User: What chemical problem does this site on an IS110 family transposase from Flavobacteriaceae pose for a nanobody?
Target: MKNYQEVIGIDVSKNKLDAYGHNRGFHREFSNDVAGYKALLKWAKVKGQRVFFCFENTGHYSLKLAMYLASKKQVYVQENPVVIKRSSGVIRERNDVIDAIMIARYGWLHREELSPSELKDNELLEVGRLLALRDQLVRNRTGLKSTLSELKKLLSSSSTDTCCKTLVI
Starting nanobody: QVQLQESGGGLVQAGGSLRLSCAASGTVGRILLSGWYRQAPGKEREFVATIIPGLSPEYADSVKGRFTISRDNAKNTVYLQMNSLKPEDTAVYYCAVADTNTRGGPYWGQGTQVTVSS

This is the structural model for those sequences.
Amino acid sequence: MKNYQEVIGIDVSKNKLDAYGHNRGFHREFSNDVAGYKALLKWAKVKGQRVFFCFENTGHYSLKLAMYLASKKQVYVQENPVVIKRSSGVIRERNDVIDAIMIARYGWLHREELSPSELKDNELLEVGRLLALRDQLVRNRTGLKSTLSELKKLLSSSSTDTCCKTLVI
Amino acid sequence: QVQLQESGGGLVQAGGSLRLSCAASGTVGRILLSGWYRQAPGKEREFVATIIPGLSPEYADSVKGRFTISRDNAKNTVYLQMNSLKPEDTAVYYCAVADTNTRGGPYWGQGTQVTVSS
């Protein structure tokens, strides 16, 4: 990230984003939805400067933001909350504005070592595994329906003794 | 509300020194971050230095080794010692403070002019 002039640190909560520009020192709140993400990008735009976004990986609340940024071809770093927390020192009392400032500080201090995040790290692998499981369950359901259909034919058109012995098990 | 009073700006020759002060008053919670930013005419505001309790001070690359940020917790005051000043350091210098009551962004001072002549 060394060719970037600004980092936007974002504290992501359920319903809102707190955004802070490290070098310009500006803060603004946005809603945690598409309308808020659109406003965030407009606010973050700086004439003649490349900016990147930094936020914690907080599961569902941060996934929508990451997806939006990726869809708009924005460069972002999504970091483990434990790593960012360790970089914050011993601050006991914090709020959403301070958290955004500390996230921006982390992104700036480590900008030469950080690499852009991609949507695909863990979450696509998990989605891919879930889709594979769904396909397996659908095939199993189809197989079971086939078996039941064949059993129904035997019960209506073939020896009762054979079918009864099979069903008693 | 927190009020910030900056002082110590002025005109100085290249190679000289200045010490900026920023005193916080009013209903001040526990101060969690103090810093200095600057804005030259026609340029965006830029980061100069921050101090956060328990962490090493952070400096912009352009001022490392020449500027020193420090605090007096008893006075709620942050200082910027500026040595080996260059004409490129000419700007309005702003103090920024965030405390436990901060919302909507850090509190900002009105700025103090620093002019470095060659």

Reply: The site mixes greasy helical side chains with charged and polar groups, so a binder must cover the former without stranding the latter. All structures and effects here come from a structural model and, however plausible, remain unverified predictions. Numbering is sequential along each chain, rather than by an antibody scheme.

User: What does Leu33His + Pro53Ile do to the nanobody?

Reply: It is expected to enhance affinity and becomes the baseline. In CDR1, His33 rests against target Ile101, which leucine only grazed. In CDR2, Ile53 brushes target Ile91, where proline had no steady contact. Better hydrophobic coverage may outweigh a lost salt bridge to target Arg105, though neither swap is isolated.

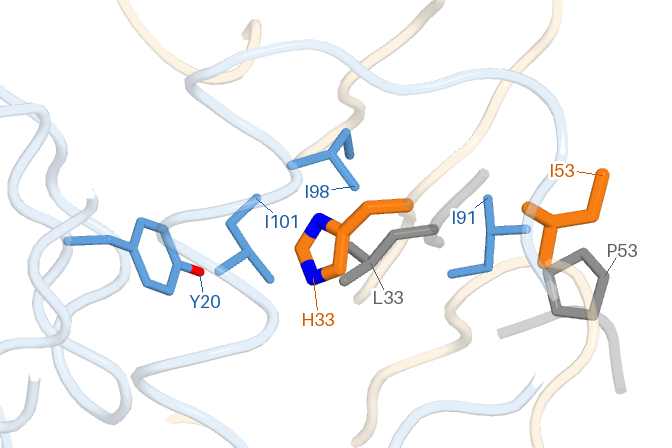
Leu33His + Pro53Ile near target Ile91 and Ile101, with old side chains gray, new ones orange and target residues blue. These views use one predicted model apiece and draw its polar contacts as dashes; a bond that most other predictions lack is treated as absent in the text.

User: And Ile52Leu + Thr102Ser?

Reply: This pair is expected to enhance affinity and is carried forward. Ile52 touched only target Met102, while Leu52 also reaches Ile91 and Arg105, perhaps because its branching fits better. In CDR3, Ser102 trades threonine's packing against target Val97 for a backbone hydrogen bond to Asn95.

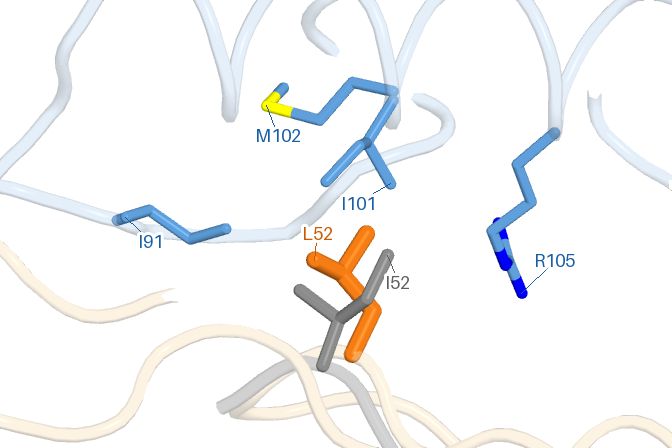
Ile52Leu with target Ile91, Met102 and Arg105.

User: What about Leu32Ile + Ser56Ala?

Reply: Expected affinity is essentially unchanged, so the baseline stays. Ile32 keeps leucine's contact with target Ile98 and adds Ile91, while Ala56 loses serine's faint touch on target Arg105. The extra packing brings no evident gain.

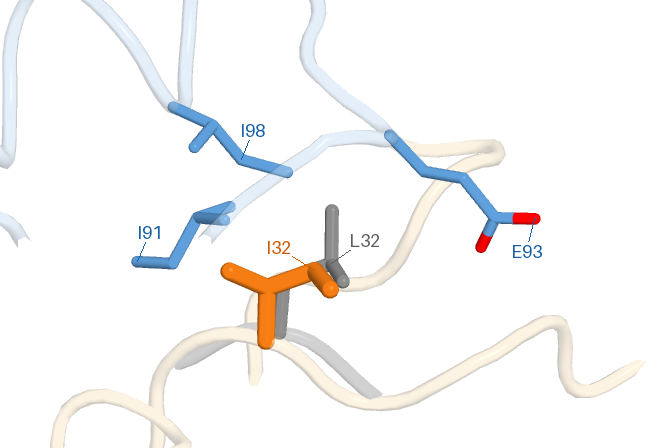
Leu32Ile with target Ile91 and Ile98.

User: His33Met + Gly104Asn?

Reply: The design is expected to bind about as well and is not kept. Met33 gives up histidine's packing on target Ile101, and Asn104 loses glycine's backbone hydrogen bond to target His27. New contacts elsewhere, including a salt bridge from binder Glu58 to target Arg105, may compensate.

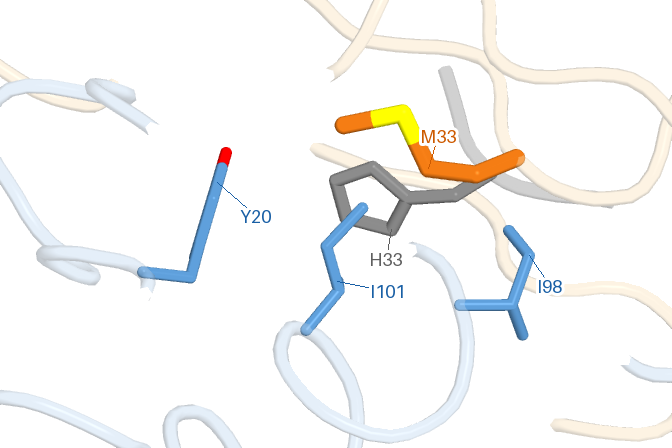
His33Met with target Tyr20, Ile98 and Ile101.

User: How does Glu58Val + Thr100Asn fare?

Reply: It is expected to enhance affinity, making it the new baseline. Val58 loses glutamate's hydrogen bond to target His22 but packs against Arg105 as well as Leu109, plausibly suiting arginine's greasy stem. Asn100 keeps threonine's packing on target Glu93 and hydrogen-bonds to it, in place of a backbone bond to Asn95. Either swap could be responsible.

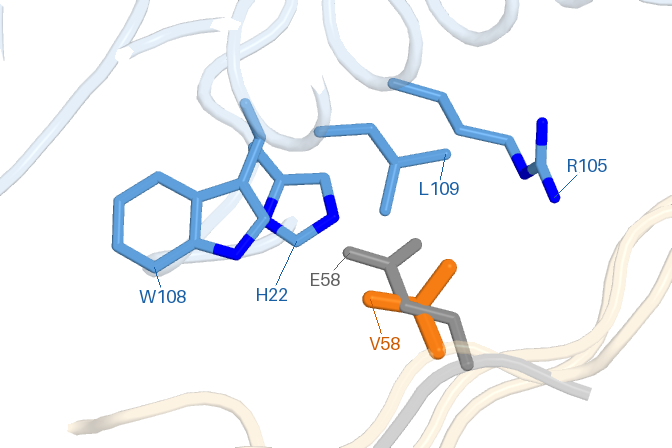
Glu58Val with target His22, Arg105 and Leu109.

User: What happens with His33Leu + Asn100Thr?

Reply: Restoring these starting residues is expected to reduce affinity, so the baseline holds. Leu33 still packs on target Ile101, but Thr100 loses target Glu93, and binder Asp99 and Asn101 lose their backbone bonds to target Asn95. That suggests Asn100 supports this polar network.

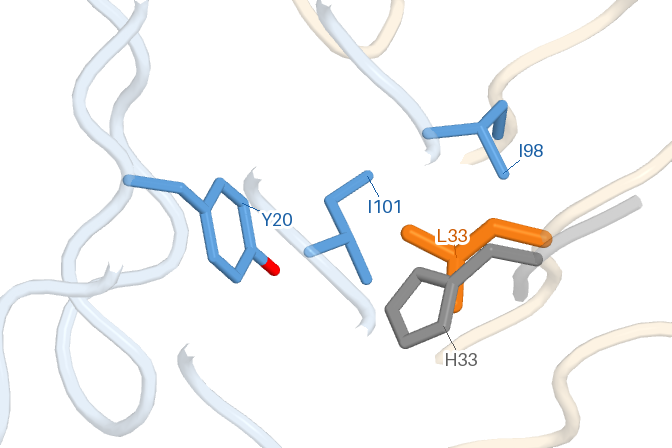
His33Leu with target Tyr20, Ile98 and Ile101.

User: Arg30Leu + Gly105Val?

Reply: These swaps are expected to reduce affinity and are dropped. Leucine cannot replace Arg30's salt bridge to target Glu93. Val105 packs against target Val97, which glycine only skimmed, but several CDR3 hydrogen bonds to target Glu93 and Asn95 disappear.

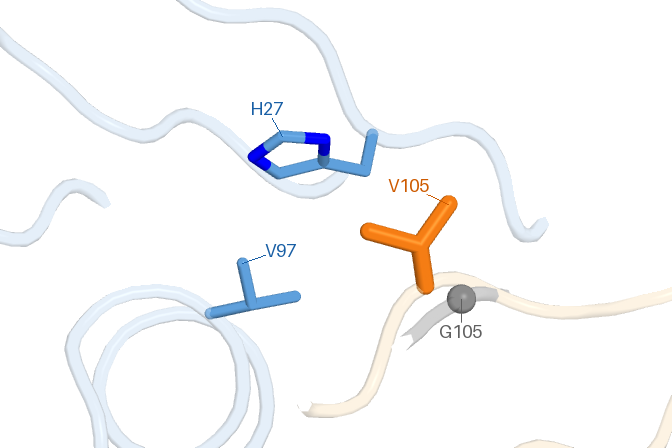
Gly105Val with target His27 and Val97.

User: And Ser56Gln + Pro106Val?

Reply: Predicted affinity holds steady, and so does the baseline. Gln56 retains the backbone hydrogen bond to target Arg105, which needs no particular side chain. Val106 packs on target Tyr20 where proline met His27, apparently an even trade.

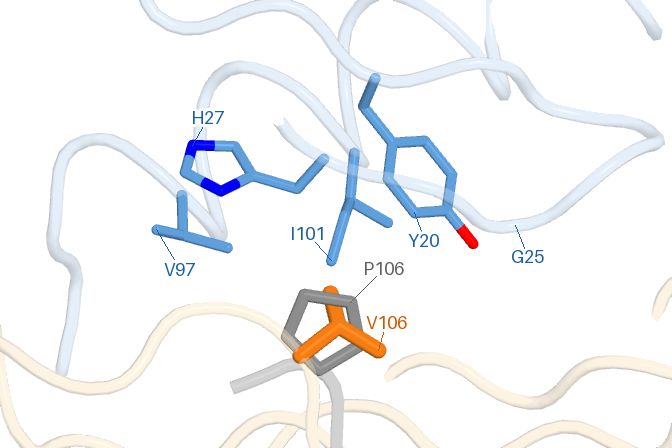
Pro106Val with target Tyr20 and His27.

User: What about Arg30Asn + Asn101His?

Reply: No real change in affinity is expected, and neither swap is adopted. Asn30 replaces the salt bridge to target Glu93 with a hydrogen bond, suggesting that a neutral donor suffices. His101 preserves the backbone bond to target Asn95.

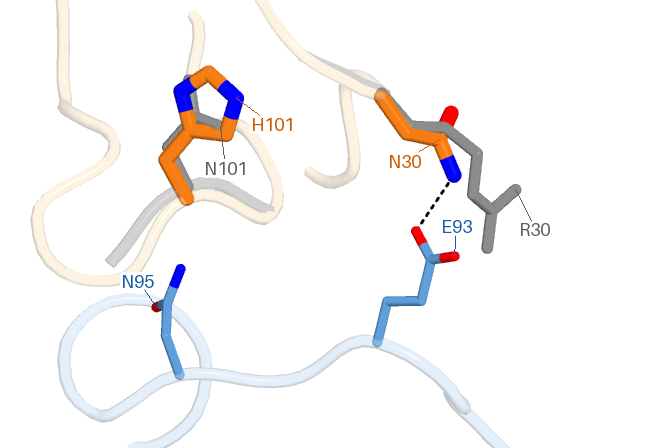
Arg30Asn + Asn101His with target Glu93 and Asn95.

User: Leu55Thr + Val58Tyr?

Reply: The combination is expected to reduce affinity and is set aside. Thr55 keeps leucine's contacts with target Ser88 and Arg105. Tyr58 gains a hydrogen bond to target Trp108 but leaves Arg105, which also loses its bond to binder Ser56. The larger ring may disturb the fit along this helix.

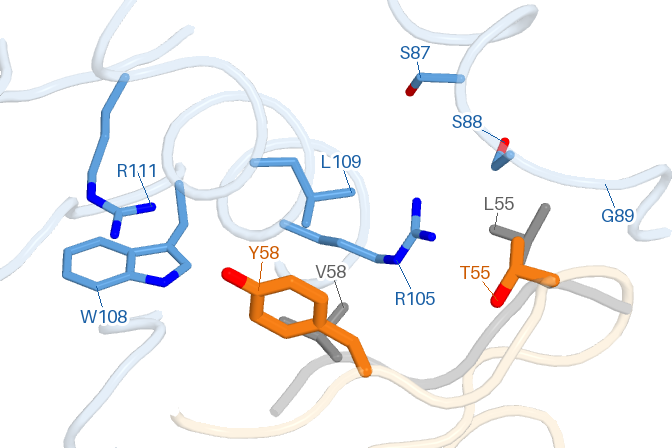
Leu55Thr + Val58Tyr with target Ser88, Arg105, Trp108 and Leu109.

User: How about Leu52Ser + Leu55Trp?

Reply: This design is expected to reduce affinity, leaving the baseline in place. Ser52 loses leucine's packing against target Ile91, Met102 and Arg105. Trp55 covers all three and hydrogen-bonds to the backbone of target Ser88, so the contacts alone do not explain the decline.

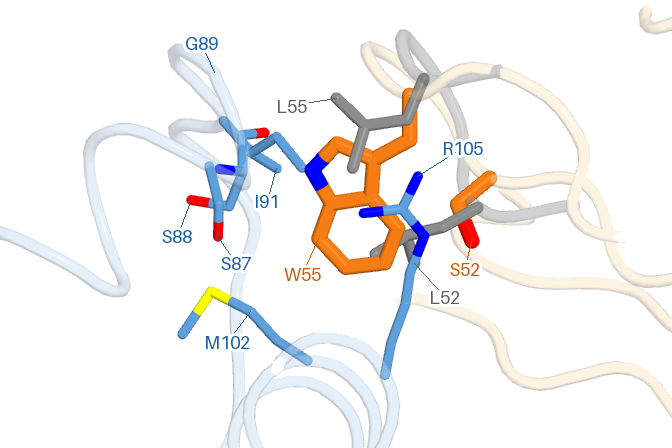
Leu52Ser + Leu55Trp with target Ser88, Ile91, Met102 and Arg105.

User: Arg30Ser + Gly105Thr?

Reply: Together they are expected to reduce affinity and are not retained. Ser30 loses the salt bridge to target Glu93, while Thr105, like glycine, only skims target His27 and Val97. Binder Asp99 and Asn100 again lose hydrogen bonds. Both weaker designs altering position 30 also replace Gly105, so lost loop flexibility is another possible cause.

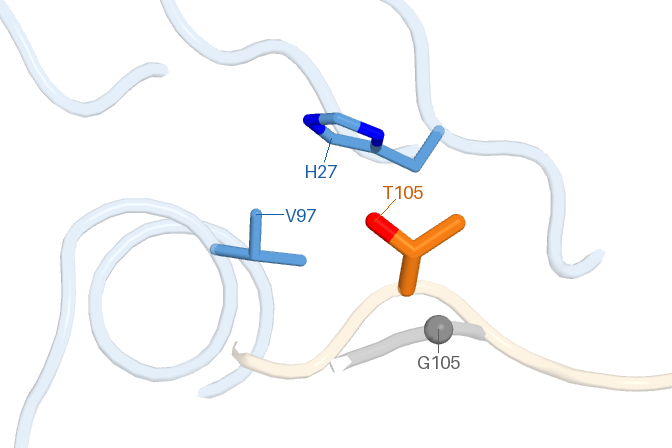
Gly105Thr with target His27 and Val97.

User: What does Leu52Ser + Ser102Ala do?

Reply: Affinity is expected to stay about level, with no change of baseline. Ser52 only grazes target Met102 and Arg105, but binder Leu32 picks up target Ile91. Ala102, like serine, brushes target Asn95. Leu52 thus seems dispensable here, which casts suspicion on Trp55 in the earlier pairing.

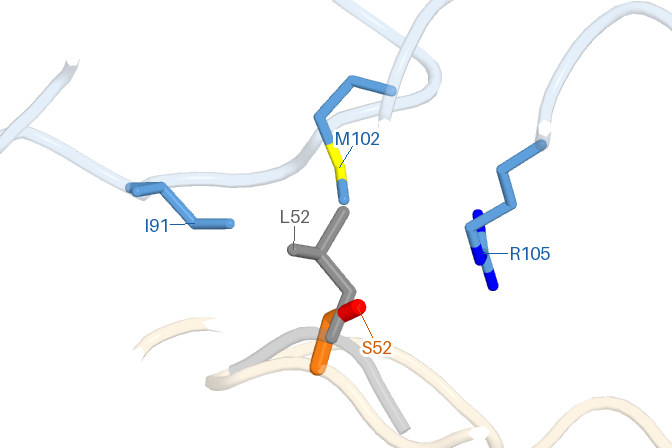
Leu52Ser with target Ile91, Met102 and Arg105.

User: And Gly104Thr + Pro106Phe?

Reply: They are expected to reduce affinity, so the baseline stands. Thr104 loses glycine's light touch on target Asn95. Phe106 exchanges proline's contact with target His27 for Tyr20, Gly25 and Ile101. The added packing leaves the result unexplained, though either larger residue might strain CDR3.

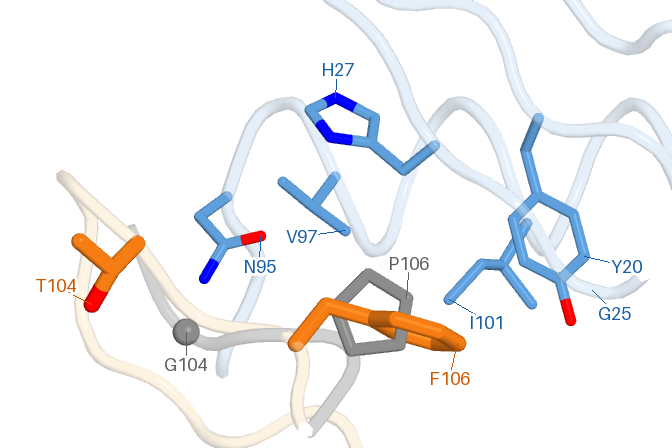
Gly104Thr + Pro106Phe with target Tyr20, Gly25, Asn95 and Ile101.

User: Asn101Gln + Arg103Lys?

Reply: Expected affinity barely moves, and the baseline is retained. Gln101 keeps the backbone bond to target Asn95. Lys103 loses arginine's salt bridge to target Glu29, suggesting that this charge pair contributes little.

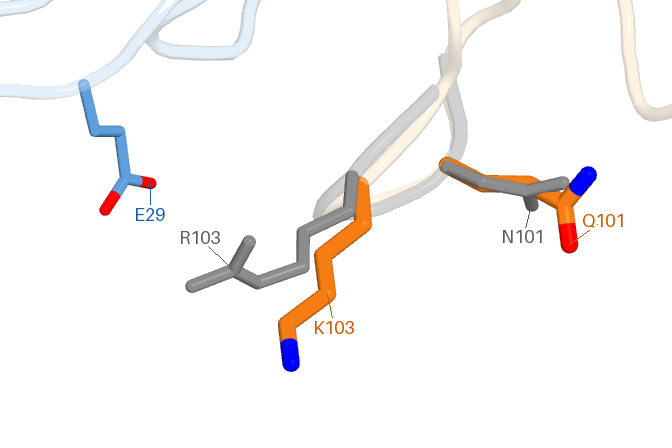
Asn101Gln + Arg103Lys with target Glu29.

User: What about Leu52Arg + Arg103Leu?

Reply: This is expected to reduce affinity sharply and is discarded. The nanobody docks differently: Arg52 leaves target Ile91, Met102 and Arg105 to hydrogen-bond with His22, while Leu103 trades the salt bridge to target Glu29 for a backbone bond to His27. A positive charge at 52 plausibly suits neither the greasy patch nor target Arg105, though that swap is not isolated.

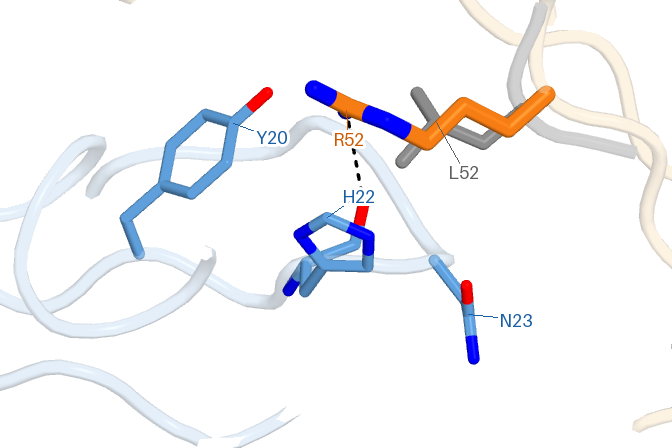
Leu52Arg with target Tyr20, His22 and Asn23, the old binder laid onto the new pose.

User: Leu55Gly + Pro106His?

Reply: The pair is expected to reduce affinity greatly and is not carried forward. No reliable docking arrangement emerges, so new contacts cannot be described. Removing Leu55's packing on target Ser88 and Arg105, along with Pro106's on target His27, may loosen both loops at once.

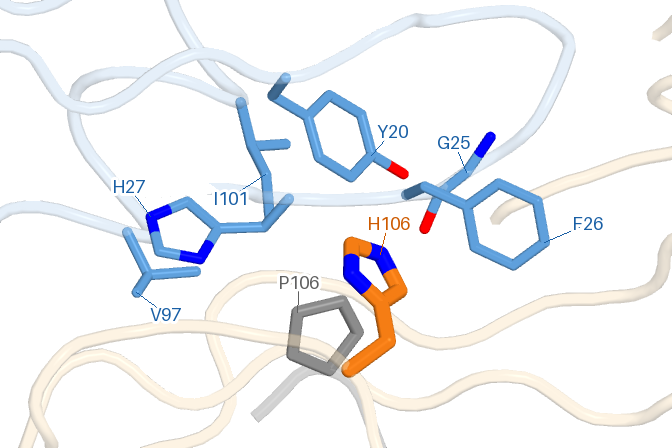
Pro106His near target Tyr20 and His27, the variant laid onto the earlier design's pose.

User: And Ser56Pro + Gly104Tyr?

Reply: Predicted affinity is much the same, so the baseline remains. Pro56 preserves the backbone bond to target Arg105. Tyr104 only brushes target His27 and Val97, where glycine brushed Asn95, so bulk alone seems tolerable at 104.

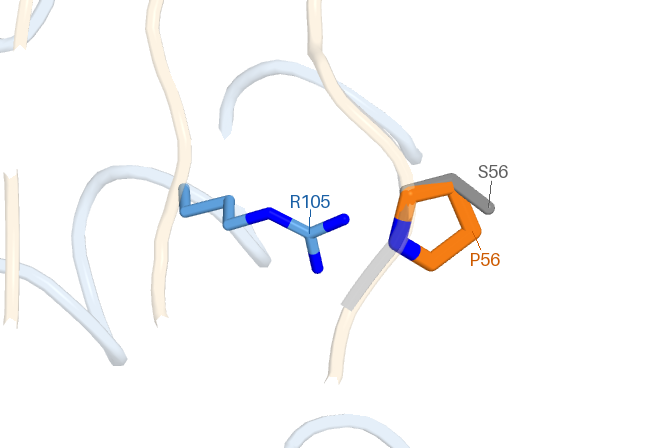
Ser56Pro with target Arg105.

User: Which design is best overall?

Reply: The one carrying Leu33His + Ile52Leu + Pro53Ile + Glu58Val + Thr100Asn + Thr102Ser. It is expected to enhance affinity greatly over the start, and its interface is confidently modelled.
Final nanobody: QVQLQESGGGLVQAGGSLRLSCAASGTVGRILHSGWYRQAPGKEREFVATILIGLSPVYADSVKGRFTISRDNAKNTVYLQMNSLKPEDTAVYYCAVADNNSRGGPYWGQGTQVTVSS

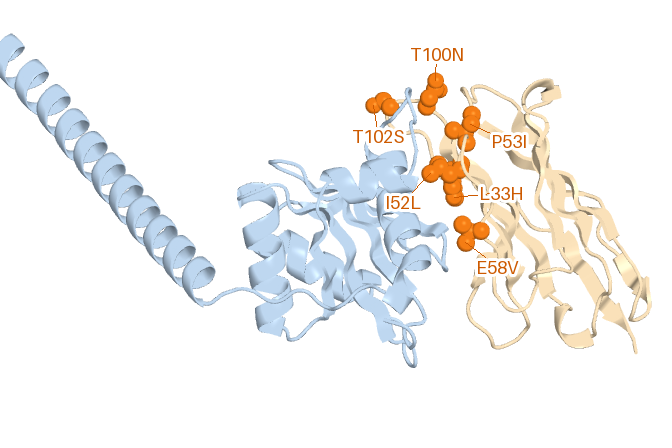
The final complex, with the target pale blue, the binder pale orange and side chains that differ from the start as orange spheres.

User: What does this target want from a binder?

Reply: The predictions favor moderate-sized hydrophobic side chains at binder positions 52, 55 and 58, covering target Ser88, Ile91, Met102, Leu109 and Arg105, with binder Leu32 and His33 against target Ile98 and Ile101. They also favor hydrogen-bond donors facing target Glu93: arginine or asparagine at binder position 30 and asparagine at 100.

Binder positions 56 and 101 bond through the backbone and accept varied side chains. Framework residues Tyr37, Arg45, Phe47 and Trp108 meet the target between Tyr20 and Phe26, but are never varied.

The predictions favor keeping binder Gly105 and a compact residue at 106, and avoiding arginine at 52, glycine or tryptophan at 55 and tyrosine at 58. Because all swaps come in pairs, each of these preferences is an inference.